Side-chain replacements in a nanobody against a Stage 0 sporulation protein A homolog

The target was the Stage 0 sporulation protein A homolog from Clostridia.

Target sequence: MRIILADDQSEVRSALKVLLEQQSGLNIVGEAAELSNLLIQAKENSPDVVLLDWELGNLRVSDIIPILRLISPGLKIIALSGRPEASKNALAAGADAFVSKGDQPEKLLEAIREITK

Starting nanobody, numbered sequentially along the chain: QVQLQESGGGLVQAGGSLRLSCAASGNISSLWSTGWYRQAPGKERELVASINVFGIRNYADSVKGRFTISRDNAKNTVYLQMNSLKPEDTAVYYCAAERILSFDIDGLEPTPVNYWGQGTQVTVSS

The predicted pose of the binder on its target:
């Protein structure tokens, strides 16, 4: 499974890499600190999943989801936010799952497992 | 291996303030969250405050509005600012860190590993 990490904080991306690269069959194929680079990496790296920070950049992340679908129609999008109330907006914008940043890391791993069934 | 070193405990009068520090060293990139627990005599150890890798902070109800957890990533140090201290806050305060869980999504159980500091005494006199 090929995963892109989209979050503007390098320490967040580093912690997610440690978590995910310990999992058998998961590979981090790209990292993006901003939405424009996310689009480039989605096109270049053929990812299966994007872990998408809902507060990434100054632009509306919801506007990027339709573009990601055009670039990679099979791409699964997991939205991450420190605001649990963002779940409704993320799913309505077309994210395939939502994970709260305040949850235990097992919730993220469960979401990845469920999304690829 | 992660080592946690607390400092800043002591004796303070009710209504006063203290700031606890927890410096982490070793393989700190393996940590998911760092925080503070406390244990008063005859009571169970309880979570006081924590901060995770996303910067999400969590507080026990008994300290909300009085205590603030913060992190300085350049110093690998987590702070607990304790204001408006009460005698009920008297306890040994422990820095604790949760390791990023290591398990295989295909069936191996997670093995969480927690690290603890030595503890620092906070005593609030009336």
């Amino acid at each position: 499974m090929r995963i892109i990490l989209a979050d503007d904080q390098s320490e967040v991306r580093s912690a997610l890499k440690v978590l995910l690269e310990q999992q058998s069959g998961l590979n981090i194929v790209g990292e993006a600190a901003e939405l424009s680079n996310l689009l480039i990496q989605a096109k270049e790296n053929s990812p299966d999943v994007v872990l998408l920070d809902w507060e990434l950049g100054n632009l509306r992340v919801s506007d990027i989801i339709p573009i990601l679908r055009l670039i990679s129609p099979g791409l699964k999008i997991i939205a991450l936010s420190g605001r649990p109330e963002a779940s409704k907006n993320a799913l309505a914008a077309g994210a395939d799952a939502f994970v709260s940043k305040g949850d235990q890391p097992e919730k993220l791993l469960e979401a990845i497992r469920e999304i690829t069934k | 291996q992660v080592q946690l070193q607390e400092s800043g405990g002591g004796l303070v009068q009710a209504g006063g303030s203290l700031r606890l520090s927890c410096a982490a060293s070793g393989n700190i990139s393996s940590l998911w969250s760092t925080g503070w627990y406390r244990q008063a005599p005859g009571k169970e150890r309880e979570l006081v405050a924590s901060i995770n890798v996303f910067g999400i902070r969590n507080y026990a109800d008994s300290v909300k509005g009085r205590f603030t957890i913060s992190r300085d990533n350049a110093k690998n140090t987590v702070y607990l600012q304790m204001n408006s201290l009460k005698p009920e806050d008297t306890a040994v305060y422990y820095c604790a860190a949760e390791r990023i869980l290591s398990f295989d999504i295909d069936g191996l159980e997670p093995t969480p590993v927690n690290y603890w500091g030595q503890g620092t005494q906070v005593t609030v006199s009336s």

All structures, and all gains and losses in binding, were computational estimates rather than measurements.

1. For Ile56→Thr/Leu101→Tyr, predicted affinity declined from the starting design. In the binder's CDR2 loop, Ile56 had rested against target Lys101 and Gly102, while Leu101 in CDR3 had only grazed the target. Threonine offered less nonpolar surface and tyrosine more bulk, but the mutant could not be placed reliably, so the cause stayed open.

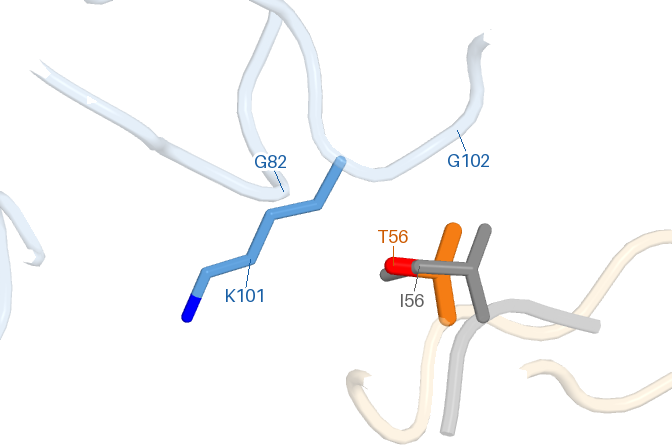
Ile56→Thr, with the old side chain in gray, the new one in orange, and target Gly82, Lys101 and Gly102 in blue. Each close-up shows one of several predicted models, with close polar atoms joined by dashes; the text goes by what most predictions agree on, which may be fewer bonds.

2. Modeled next was Asn52→Asp/Ser102→Thr, and it appeared to impair binding severely. Asn52 in CDR2 had hydrogen-bonded to the backbone of target Lys101, whereas Ser102 in CDR3 had merely brushed target Gln22. No dependable pose emerged. One possibility was that the site needed asparagine's hydrogen-bond donor, which aspartate lacks.

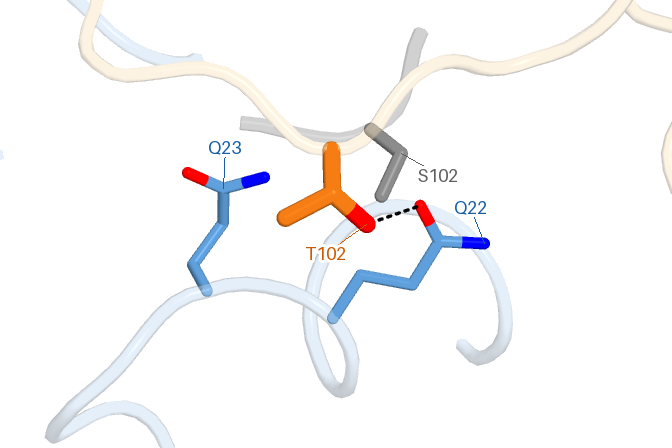
Ser102→Thr beside target Gln22 and Gln23.

3. Phe54→Ile/Asp106→Phe seemed to hurt predicted binding badly. The ring of Phe54 in CDR2 had nestled against target Val12, Leu16 and Lys101, while Asp106 in CDR3 had made no lasting contact. The smaller isoleucine may have filled that largely nonpolar site poorly, though the mutant's placement was too uncertain to tell.

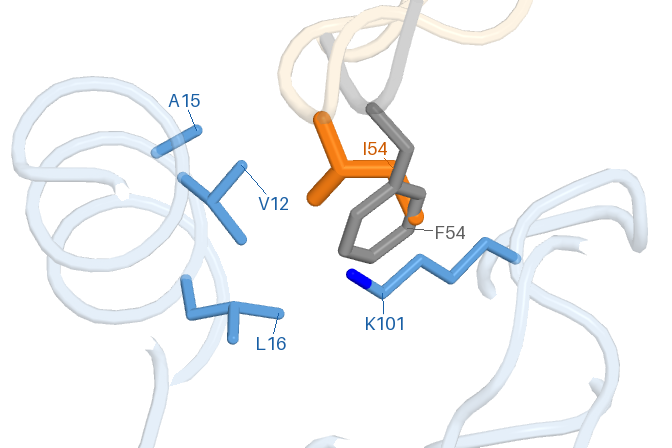
Phe54→Ile among target Val12, Ala15, Leu16 and Lys101.

4. With Gly55→Leu/Glu98→Arg, predicted affinity improved over the starting design. In CDR2, Leu55 reached target Glu11 and Val12, where glycine had made no steady contact. In CDR3, Glu98 had only skimmed target Gln104; arginine hydrogen-bonded to it, lay against target Pro105 and formed a salt bridge with target Glu106. Added packing and a better charge match were both plausible contributors, although the pose also shifted. This mutant became the running best.

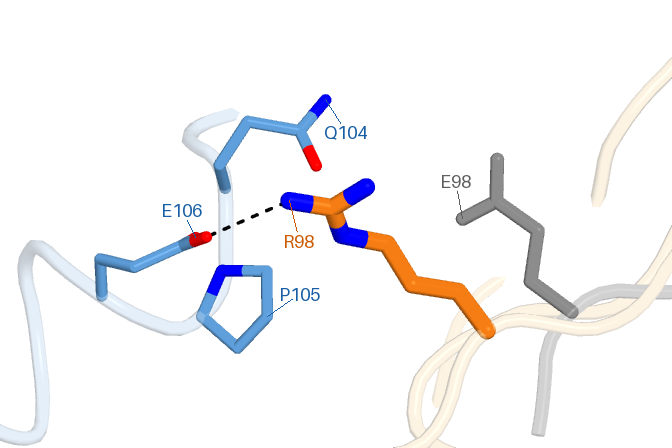
Glu98→Arg with target Gln104, Pro105 and Glu106.

5. When Asn52→Ser/Ser102→Lys/Pro112→Ile was modeled, it appeared to weaken binding relative to the running best. The shorter Ser52 lost the hydrogen bond to the backbone of target Lys101, and nearby binder Phe54 lost its contact with target Val12. In CDR3, residue 102 still grazed target Gln23 and residue 112 still leaned on target Glu106, so suspicion fell on position 52.

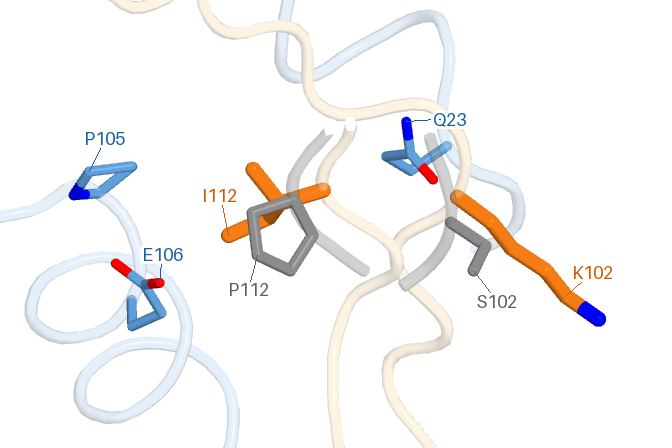
Pro112→Ile and Ser102→Lys with target Gln23, Pro105 and Glu106.

6. Phe103→Trp/Gly107→Tyr seemed to help computed binding. In CDR3, Phe103 had contacted target Gln23, Leu26, Leu109 and Arg113, with a backbone hydrogen bond to Gln23. Tryptophan kept all of these, extended to target Ile112 and donated a hydrogen bond to the backbone of target Ser24, something a phenyl ring cannot do. Gly107 had brushed target Arg113, and Tyr107 found no steady partner, making tryptophan the likelier contributor. Both replacements entered the running best.

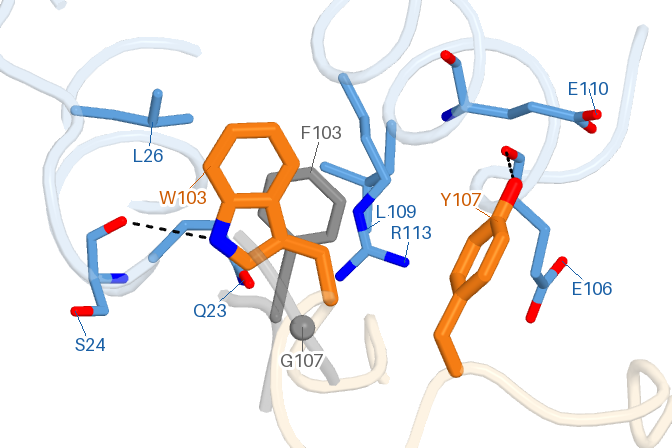
Phe103→Trp and Gly107→Tyr with target residues including Gln23, Ser24, Leu26, Leu109 and Arg113.

7. The affinity prediction for Asp104→Thr/Tyr107→Asn was a decline from the running best. Asp104 in CDR3 had lightly touched target Ser24 and Arg113. Thr104 gained a backbone hydrogen bond to target Gln23, and residue 107 remained unengaged. Losses elsewhere may have outweighed that gain: binder Ser29, Val53 and Arg98 gave up contacts with target Gln22, Leu19 and Pro105, respectively.

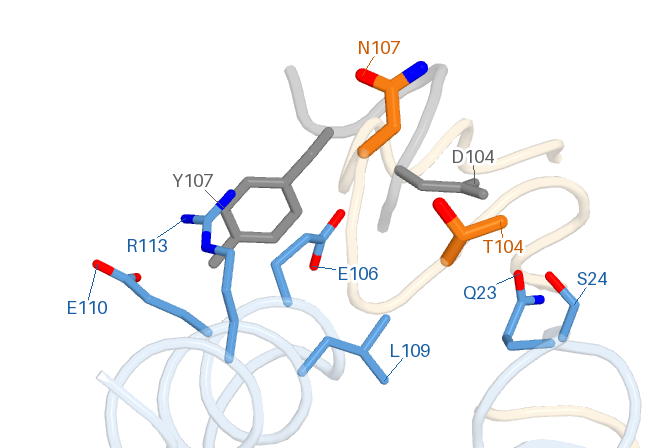
Asp104→Thr and Tyr107→Asn with target residues including Gln23, Ser24 and Arg113.

8. As modeled, Leu55→Gly/Ile56→Ser/Tyr107→Ser appeared to impair binding greatly. Glycine surrendered the packing against target Glu11 and Val12, and Ser56 scarcely reached target Lys101, on which isoleucine had rested. Residue 107 still had no steady partner, and the pose moved. Stripping two neighboring hydrophobic side chains from CDR2 was a reasonable explanation.

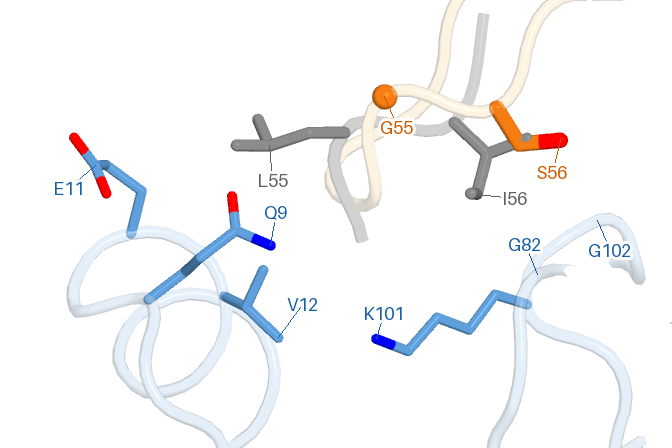
Ile56→Ser and Leu55→Gly with target Gln9, Glu11, Val12, Gly82, Lys101 and Gly102.

9. Leu31→Gln/Leu101→Val seemed to hurt predicted binding. Leu31 in CDR1 had just reached target Leu19, and the backbone of binder Leu101 had hydrogen-bonded to target Gln23. Neither new residue held a contact. Binder Trp103 also lost its bond to target Ser24, although binder Ile105 gained packing. Valine branches close to the backbone and may have changed the loop's shape.

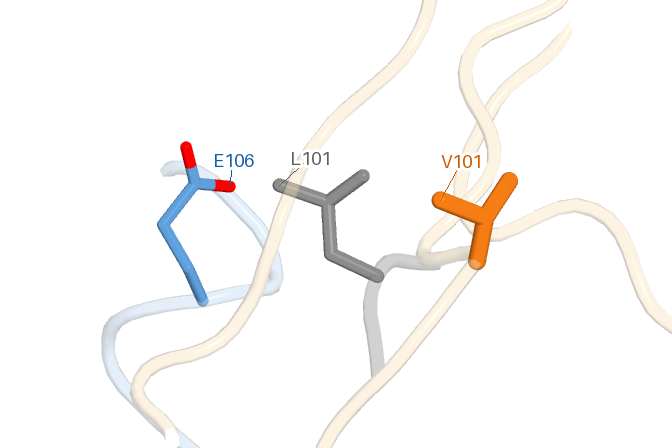
Leu101→Val with target Glu106.

10. For Trp103→Phe/Tyr107→Ser, predicted affinity fell far below the running best. Phenylalanine retained only target Leu109 and Arg113, losing both hydrogen bonds and the packing against target Gln23, Leu26 and Ile112. Residue 107 made no lasting contact before or after. This strengthened the case for the larger indole ring, without isolating it.

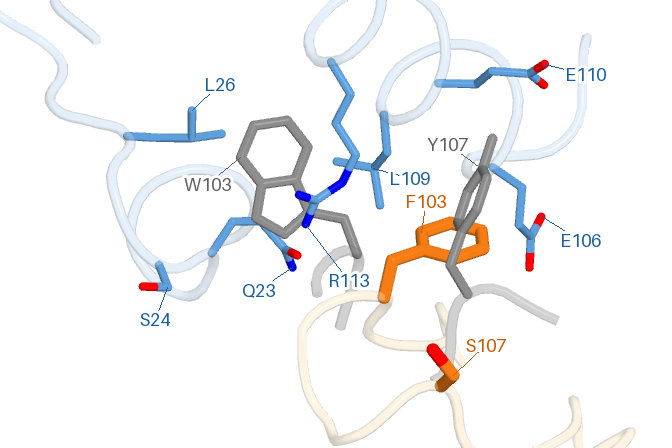
Trp103→Phe and Tyr107→Ser with target residues including Gln23, Ser24, Leu26, Leu109 and Arg113.

11. Modeled in this case was Trp32→Tyr/Asn52→Ser, which appeared to weaken binding sharply. Trp32 in CDR1 had spanned target Pro105 and Leu108, but tyrosine reached only Pro105. Binder Arg98 also came away from that proline. Ser52 kept the hydrogen bond to target Lys101 this time, so reduced packing seemed the better explanation.

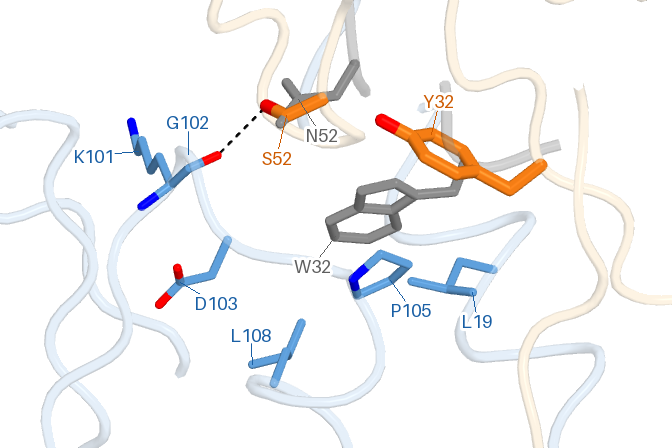
Trp32→Tyr and Asn52→Ser with target residues including Leu19, Lys101, Pro105 and Leu108.

12. Leu55→Pro/Trp103→Val/Tyr107→Leu seemed to reduce computed binding. Pro55 left target Glu11 and Val12 for a faint touch on Gln9, Val103 kept none of tryptophan's contacts, and residue 107 stayed unengaged. The binder shifted and found new contacts with target Gln9, Val18 and Gly102, which perhaps cushioned the loss of two well-packed side chains.

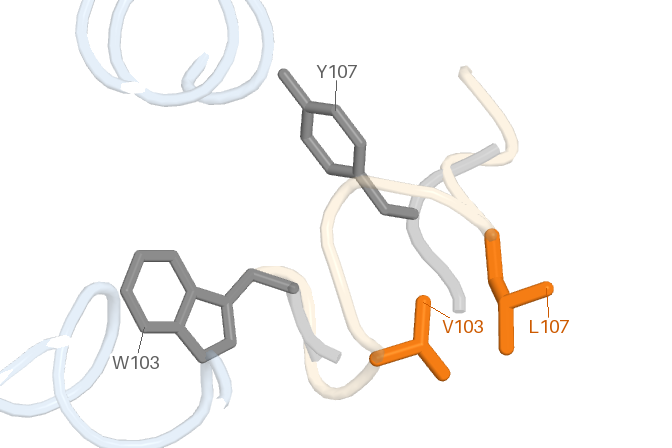
Trp103→Val and Tyr107→Leu, with the old binder laid onto the new pose and no target residue close enough to draw.

13. The affinity estimate for Ser29→Ala/Ser30→Gly, both in CDR1, was lower than for the running best. Ser29 had hydrogen-bonded to target Gln22 through both backbone and side chain. Alanine, with no hydroxyl, only grazed target Val18 and Gln22. Residue 30 was marginal in either form, suggesting that the lost polar contacts mattered.

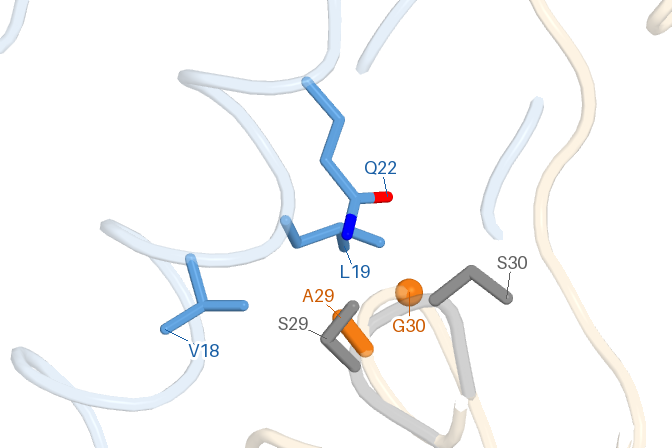
Ser29→Ala and Ser30→Gly with target Val18, Leu19 and Gln22.

14. In the model, Asn52→Ser/Leu101→Ile appeared to impair binding severely. Ser52 lost the hydrogen bond to target Lys101, and Ile101 lost its backbone bond to target Gln23. Like valine, isoleucine branches near the backbone and might have disturbed CDR3, but the two replacements' shares could not be separated.

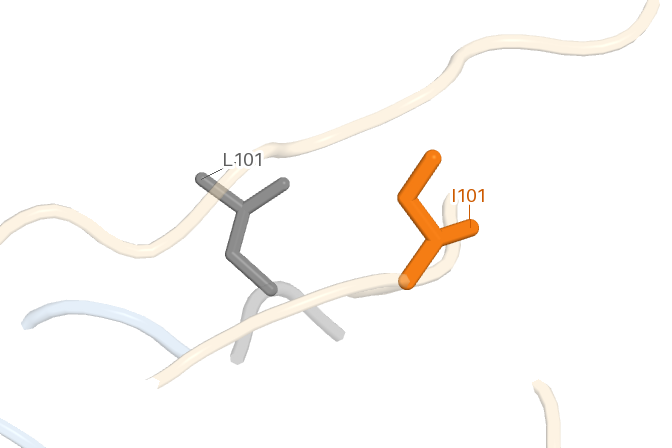
Leu101→Ile, with the old binder laid onto the new pose and no target residue near enough to show.

15. Ile105→Leu/Tyr107→Gly/Pro112→Ser seemed to help predicted binding. None of these CDR3 positions had held a steady contact in the running best. Now Leu105 lay against target Met1 and Leu26, the Gly107 backbone hydrogen-bonded to target Arg113, and Ser112 bonded to target Glu106 through both backbone and hydroxyl. Binder Pro110 also settled onto target Leu109 and Glu110. In exchange, the binder lost the Arg98 salt bridge, the Ser29 backbone bond to target Gln22 and the Trp103 bond to target Ser24. Adding glycine and removing proline may have let the loop fit the target's helix more closely. All three replacements were kept.

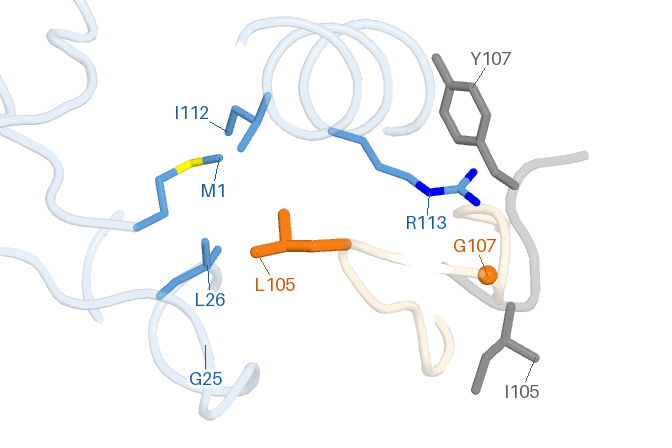
Ile105→Leu and Tyr107→Gly, with the old binder laid onto the new pose, beside target Met1, Gly25, Leu26, Ile112 and Arg113.

That mutant was the best overall, with a confidently modeled interface and far better predicted binding than the start. It carried Gly55→Leu/Glu98→Arg/Phe103→Trp/Ile105→Leu/Pro112→Ser, with position 107 restored to glycine.

Final sequence: QVQLQESGGGLVQAGGSLRLSCAASGNISSLWSTGWYRQAPGKERELVASINVFLIRNYADSVKGRFTISRDNAKNTVYLQMNSLKPEDTAVYYCAARRILSWDLDGLEPTSVNYWGQGTQVTVSS

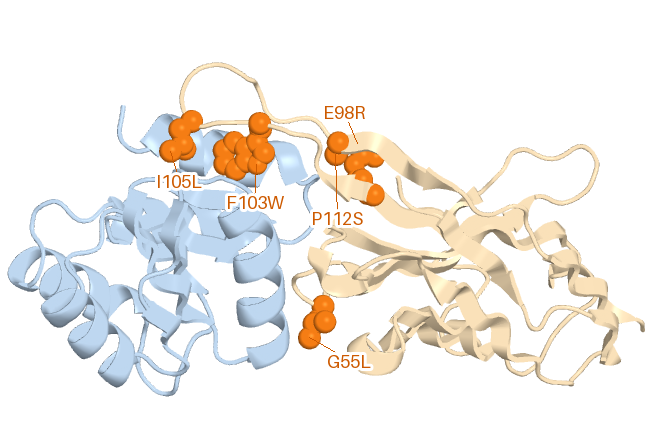
The whole final complex, with the target in pale blue, the binder in pale orange and the side chains that differ from the start as orange spheres.

The predictions favored a hydrophobic CDR2, with Val53, Phe54, Leu55 and Ile56 covering target Val12, Ala15, Leu16, Leu19 and Lys101, and Asn52 bonding to that lysine's backbone. They also favored large aromatic side chains at two sites: binder Trp32 over target Pro105 and Leu108, and binder Trp103 among target Gln23, Leu26 and Leu109, with Leu105 of the same loop alongside. Near target Gln104 and Glu106, the preferred binders offered hydrogen-bond donors, Arg98 and Ser112, while at binder position 107 a glycine backbone was enough to engage target Arg113.

The predictions disfavored mutants that shrank the binder's side chains at 32, 54, 55, 56 or 103, replaced its Asn52 or Leu101, or removed the hydroxyls at 29 and 30. Because every mutant combined replacements, each preference remained an inference, but together they argued for preserving broad nonpolar packing and the hydrogen bonds around it.